User: The target is a DUF6265 domain-containing protein from Dyadobacter.

Target sequence: MRIYPSLSELCKNAVFFLFLALCAFAGQTTFTQKDFEKLKPIVGTWLNKRSRGDIYETWTRKSEKEFAGMSYTLAGADTTPLEKVRLYIQGNEIVYAPVAAGQNDDKEVLFKLKTIEGNRFVFENLQHDFPKRIVYDFRSNDSLYAHIEGEMQSRQRRIDYPYRRIH

Starting minibinder: DPDVEELLVSLFQHIKRMERAEDAGEFNAAAKRFHDVAVELDPEAKADVEAIIEESKDDPVEMIRRLEALLDKLRDKMDAQ

The structures and binding effects discussed here are all predictions, and they may be mistaken. What does the first step, L71Y in the binder's helix 4, do?

Reply: It is expected to give a stronger binder and becomes the template, the design that new mutations build on. L71 only grazes the target's Q153, while the longer tyrosine also brushes M152. That extra reach may help, though such light contact explains little.

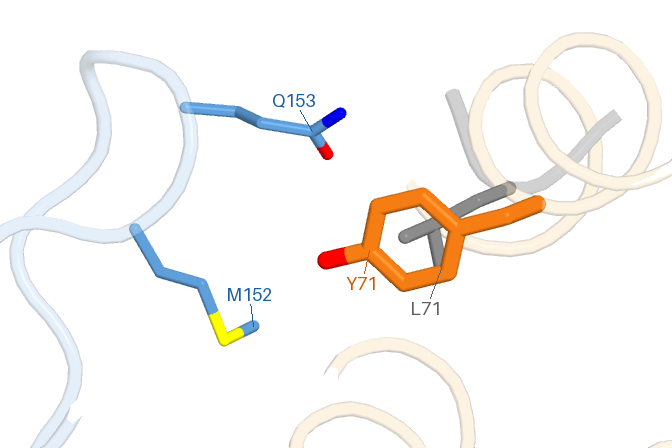
L71Y near target M152 and Q153, with the old side chain gray, the new one orange and target residues blue. These views use one predicted model apiece and draw its polar contacts as dashes; the discussion ignores those that don't recur across predictions.

User: What about E6L in helix 1, together with Y71W?

Reply: A much weaker binder is expected, so the template stays. Binder E6 forms salt bridges with target R50 and R52 and rests against I159, whereas the mutant cannot be placed reliably at all. Losing the acid is a plausible cause, but the bulky tryptophan could contribute.

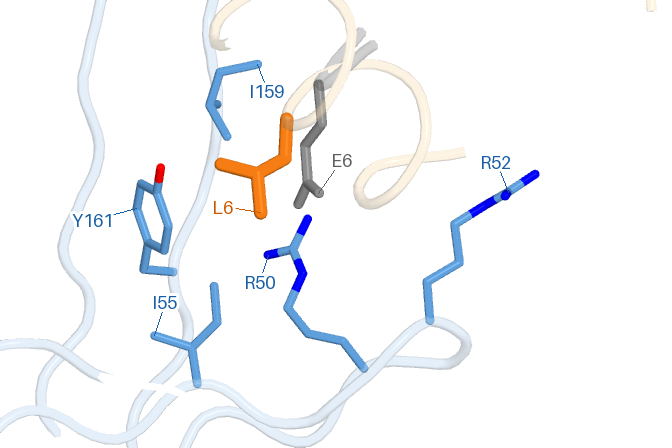
E6L with target R50, R52, I55, I159 and Y161.

User: And D72M, in helix 4?

Reply: This is expected to be a stronger binder, and it takes over as the template. D72 skims target Q153, and the methionine finds no lasting contact. Binder R75 gains a hydrogen bond to the Q153 backbone, so the benefit may be indirect.

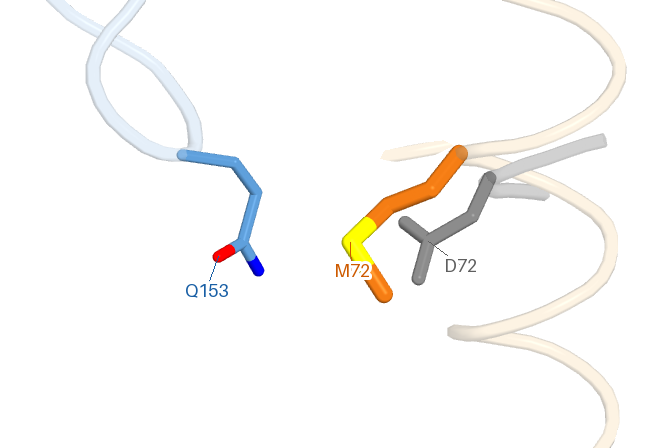
D72M beside target Q153.

User: How does R20K in helix 1 fare?

Reply: Predicted binding is about the same, and the mutation is not kept. Lysine makes the same salt bridge to target D129 as arginine, suggesting that either positive side chain serves.

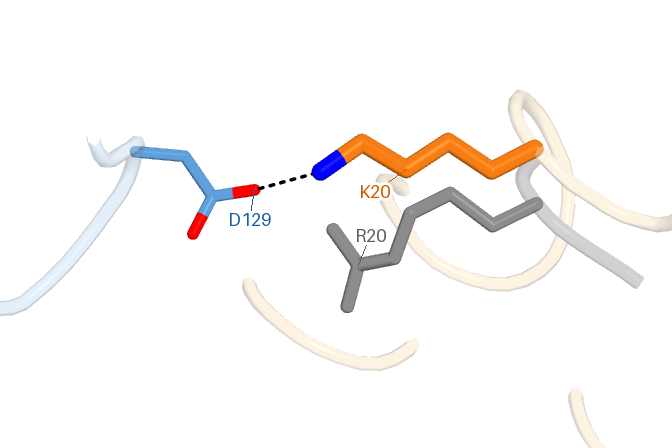
R20K with target D129.

User: The next step pairs V9A in helix 1 with A69G in helix 4.

Reply: The pair is expected to make a weaker binder and is dropped. V9 nestles against target F130, M152 and I159; alanine no longer reaches I159, although binder E5 picks up that contact. Position 69 stays off the target, but glycine can destabilize a helix, so either mutation could be responsible.

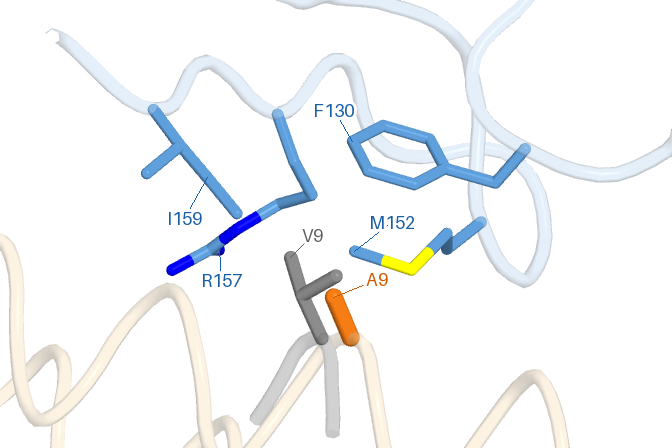
V9A among target F130, M152, R157 and I159.

User: What does Q13N do in helix 1?

Reply: It too is expected to give a weaker binder, leaving the template as it is. Both amides just brush target F130. Elsewhere, binder E5 meets I159 and E68 meets Q153, so the contacts offer no clear reason for the decline.

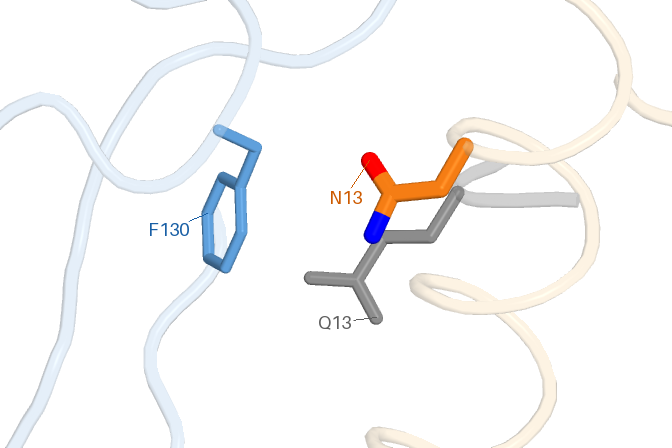
Q13N next to target F130.

User: Suppose V9A, Q13N, Y71L and R75M come together.

Reply: The combination is expected to be a stronger binder, and all four mutations enter the template. R75 holds a positive charge close to target R155 and R157; methionine gives up the hydrogen bond to Q153 but lies against both arginines without repulsion. The binder shifts, with N13 now hydrogen bonding to the target's F130 backbone, L71 resting on Q153 and A9 keeping F130 and M152. Binder D3 gains a salt bridge to R50 and a hydrogen bond to the R52 backbone, while E6 loses its bridge to R52. Relief of repulsion is an appealing explanation, but R75M is not tested alone.

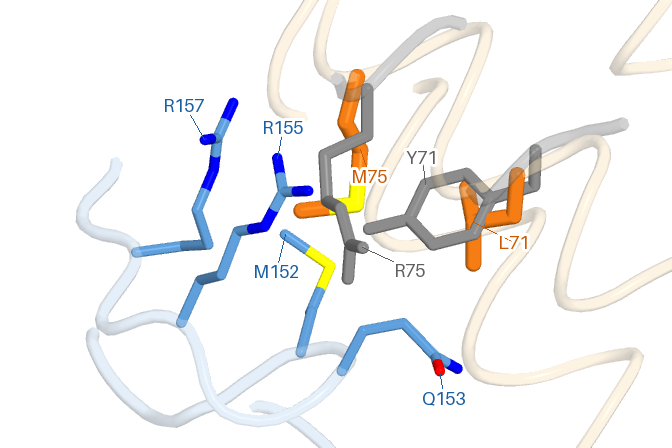
R75M and Y71L with target M152, Q153, R155 and R157.

User: What happens with R17N in helix 1?

Reply: An equally strong binder is expected, more or less, and the template stands. Neither side chain engages the target steadily, and a new hydrogen bond from binder D3 to target S51 makes no evident difference.

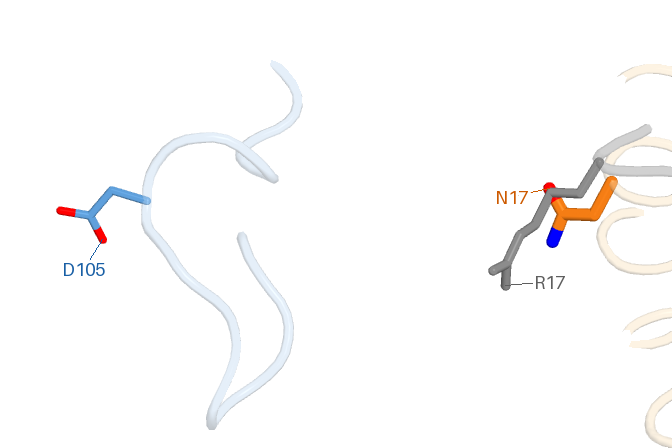
R17N with target D105.

User: And with E68N in helix 4?

Reply: Expected binding hardly moves, so E68 stays. Asparagine turns a glancing contact with target Q153 into a hydrogen bond, which may be worth little if water serves those groups just as well.

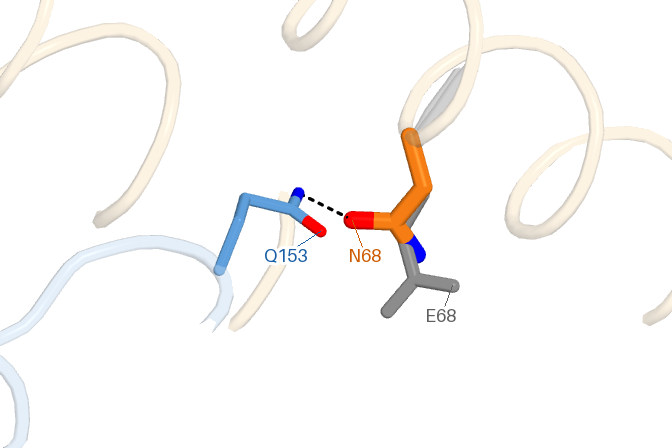
E68N beside target Q153.

User: What if the binder takes E6R?

Reply: It is expected to become a weaker binder, and the mutation is discarded. E6 pairs with target R50, hydrogen bonds to Y161 and leans on I159 and Y161. Arginine loses all this and puts a positive charge beside R50, while binder P2 slips off R50 and D3 lets go of the R52 backbone. This single mutation argues that position 6 needs its acid.

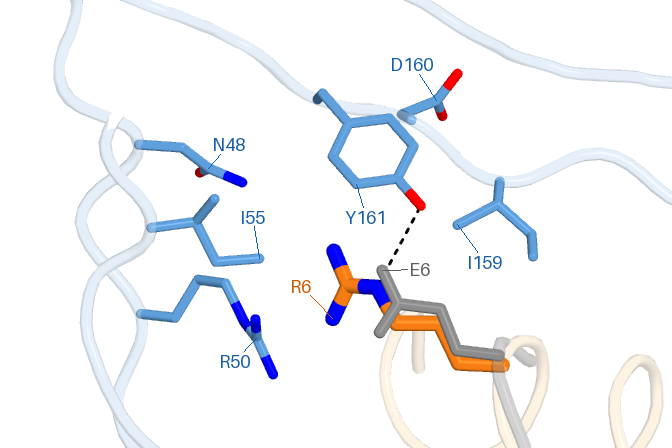
E6R with target residues including R50, I159 and Y161.

User: How about D79F, near the end of helix 4?

Reply: The expectation is a far weaker binder, so the template is unchanged. Phenylalanine lies against target R157 but cannot replace the aspartate's salt bridge to it, and binder D3 also loses its hydrogen bond to the R52 backbone. Charge pairing appears to matter more here than bulk.

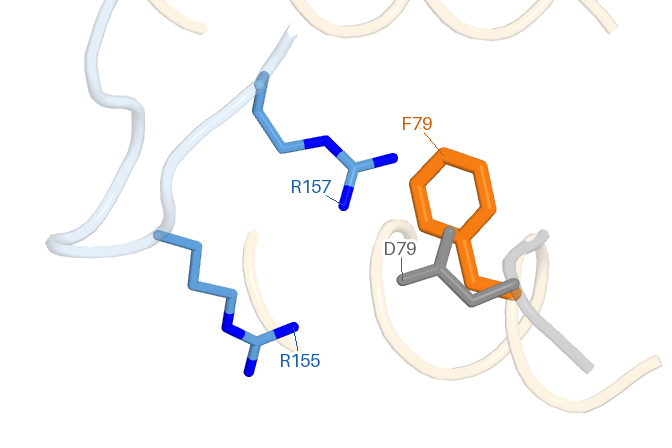
D79F with target R155 and R157.

User: What comes of R20L with E40L, the latter in helix 2?

Reply: They are expected to yield a weaker binder, and neither is retained. R20's salt bridge to target D129 gives way to faint contact with target M1 and R2. Binder K16 takes up a bridge to D129, but N13 loses its bond to F130. Position 40 only grazes target R52 either way, which points toward R20L without proving it.

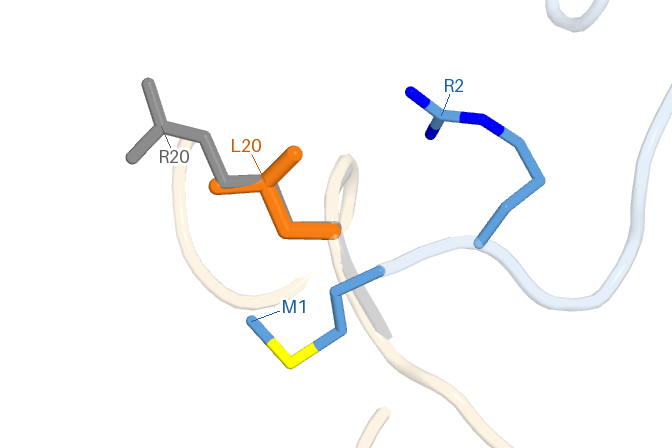
R20L near target M1 and R2, with the old binder laid onto the new pose.

User: And A9L with R17F?

Reply: The result is expected to be a comparable binder, and the template holds. Leucine reaches target I159 as well as F130 and M152, but binder N13 loses its hydrogen bond to F130 and P2 leaves R50, so gains and losses may cancel. F17 has no steady partner on the target.

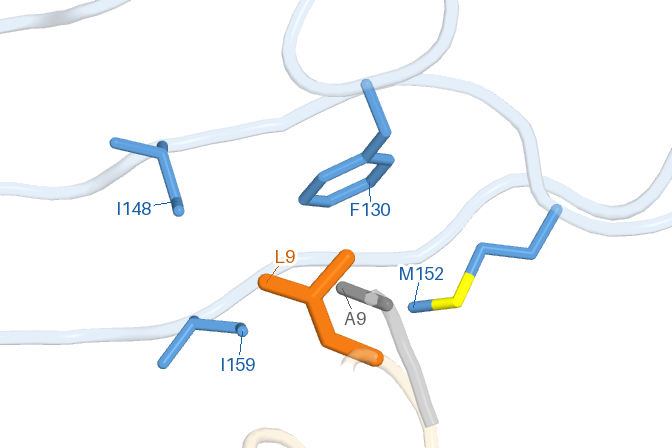
A9L among target F130, I148, M152 and I159.

User: This step combines D3H, E5M, E6I and M75L.

Reply: A far weaker binder is expected, and the set is dropped. Binder D3 and E6 lose their salt bridges to target R50, and E5 loses its bridge to R157. H3 sits against target L82 instead, M5 keeps I159, I6 skims Q103 and Y161, and L75 only brushes M152 and R157. Stripping acids from helix 1 probably does much of the harm, though no mutation is isolated.

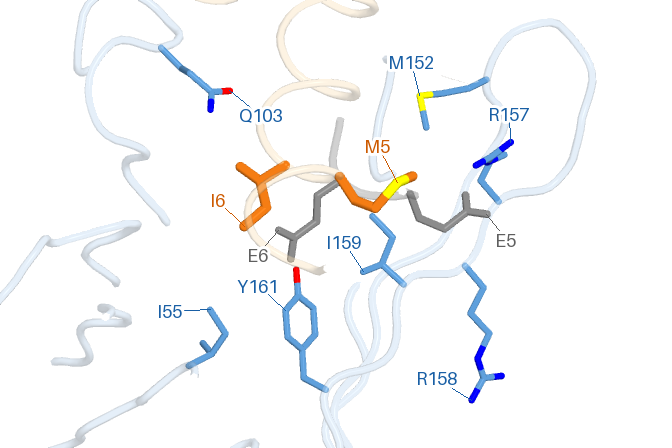
E6I and E5M with target residues including R157, I159 and Y161.

User: What about D3Y with E6H?

Reply: This is also expected to be a much weaker binder and is not carried forward. The salt bridges to target R50 disappear and the binder moves, leaving Y3 against target L82 and H6 against A100. Binder D1 pairs with R52, apparently without making up for the acids that seem to anchor this end of the helix.

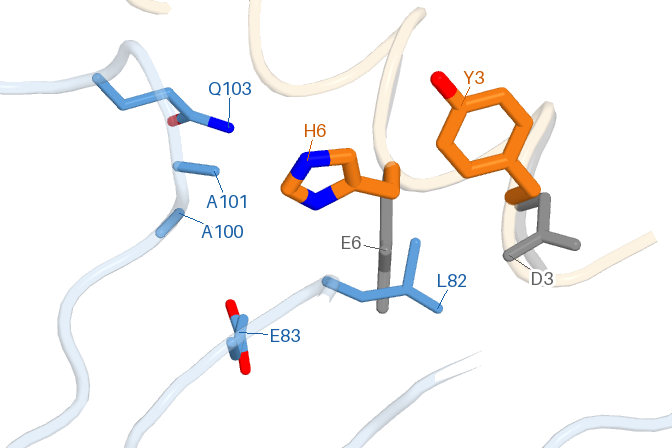
E6H and D3Y near target L82, A100 and Q103, with the old binder laid onto the new pose.

User: How does R17Y compare?

Reply: The binder is expected to be neither stronger nor weaker, so R17 remains. Tyrosine, like the other residues tried here, makes no persistent contact with the target.

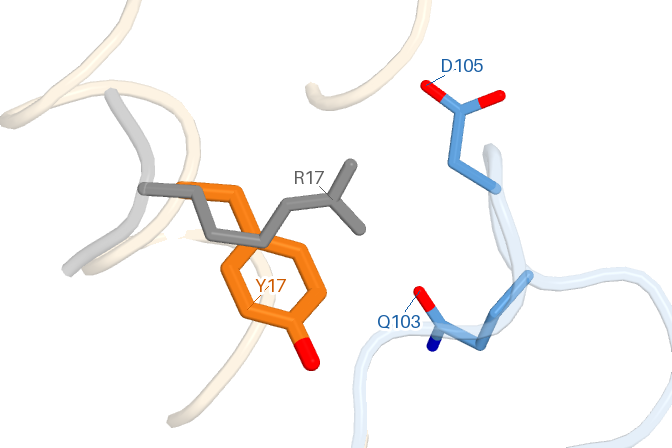
R17Y with target Q103 and D105.

User: What do R20K and M72D do together?

Reply: They are expected to produce a stronger binder, which becomes the template. K20 preserves the salt bridge to target D129. Where M72 simply rests on Q153, D72 also hydrogen bonds to it and engages R155 through a salt bridge and a backbone hydrogen bond. Binder D3 adds a bond to S51, and E68 a backbone bond to Q153. R20K alone is neutral in an earlier template, so D72 is the likelier contributor. Methionine is favored at 72 earlier, suggesting that the preference depends on the pose and on neighbors such as position 75.

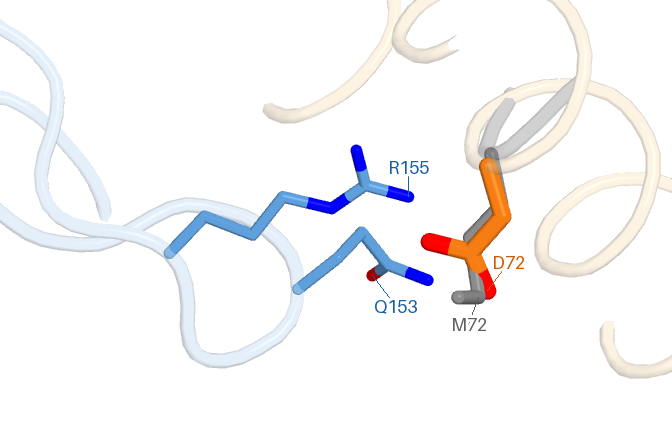
M72D with target Q153 and R155.

User: And L11I in helix 1 with L70A in helix 4?

Reply: A binder of similar strength is expected, and the template is kept. Neither position holds a contact with the target before or after, and binder E68 loses its backbone bond to Q153 at no apparent cost.

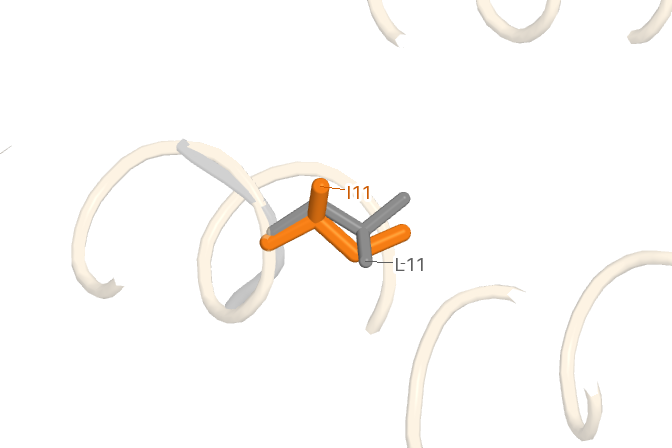
L11I, with no target residue close enough to be drawn.

User: Which design comes out best overall?

Reply: The template made by R20K and M72D, which is expected to be a far stronger binder than the starting design. It differs from the start by V9A, Q13N, R20K and R75M, and its interface is predicted with confidence.

Final sequence: DPDVEELLASLFNHIKRMEKAEDAGEFNAAAKRFHDVAVELDPEAKADVEAIIEESKDDPVEMIRRLEALLDKLMDKMDAQ

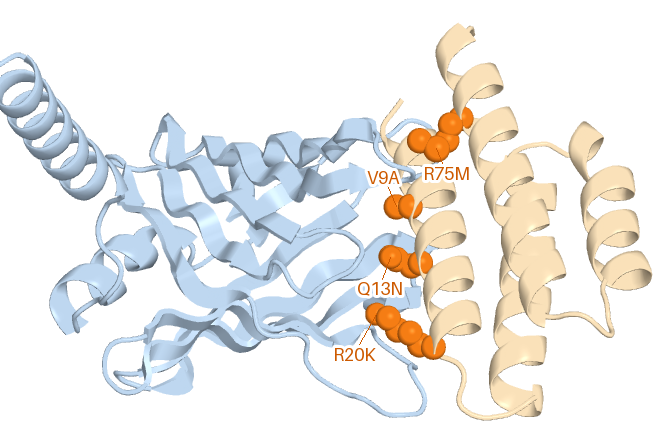
The final complex, with the target pale blue, the binder pale orange and side chains that differ from the start as orange spheres.

User: So what does this target want from a binder?

Reply: The predictions favor helices 1 and 4 presenting acids to the target's arginines. Binder D3 and E6 face R50, E5 and D79 face R157, and D72 and D76 face R155, while E40 from helix 2 pairs with R52. The evidence is most direct for E6 and D79.

Between the acids, the favored side chains are nonpolar: alanine or leucine at 9 and F12 against target F130 and M152, L71 against Q153, and M75 along R155 and R157. N13 bonds to the F130 backbone in the final pose, and position 20 suits lysine or arginine opposite D129. Position 17 tolerates variety.

The predictions argue against a positive charge at 6, probably one at 75 too, and against trading the acids at 3, 6 and 79 or the base at 20 for hydrophobic or aromatic side chains.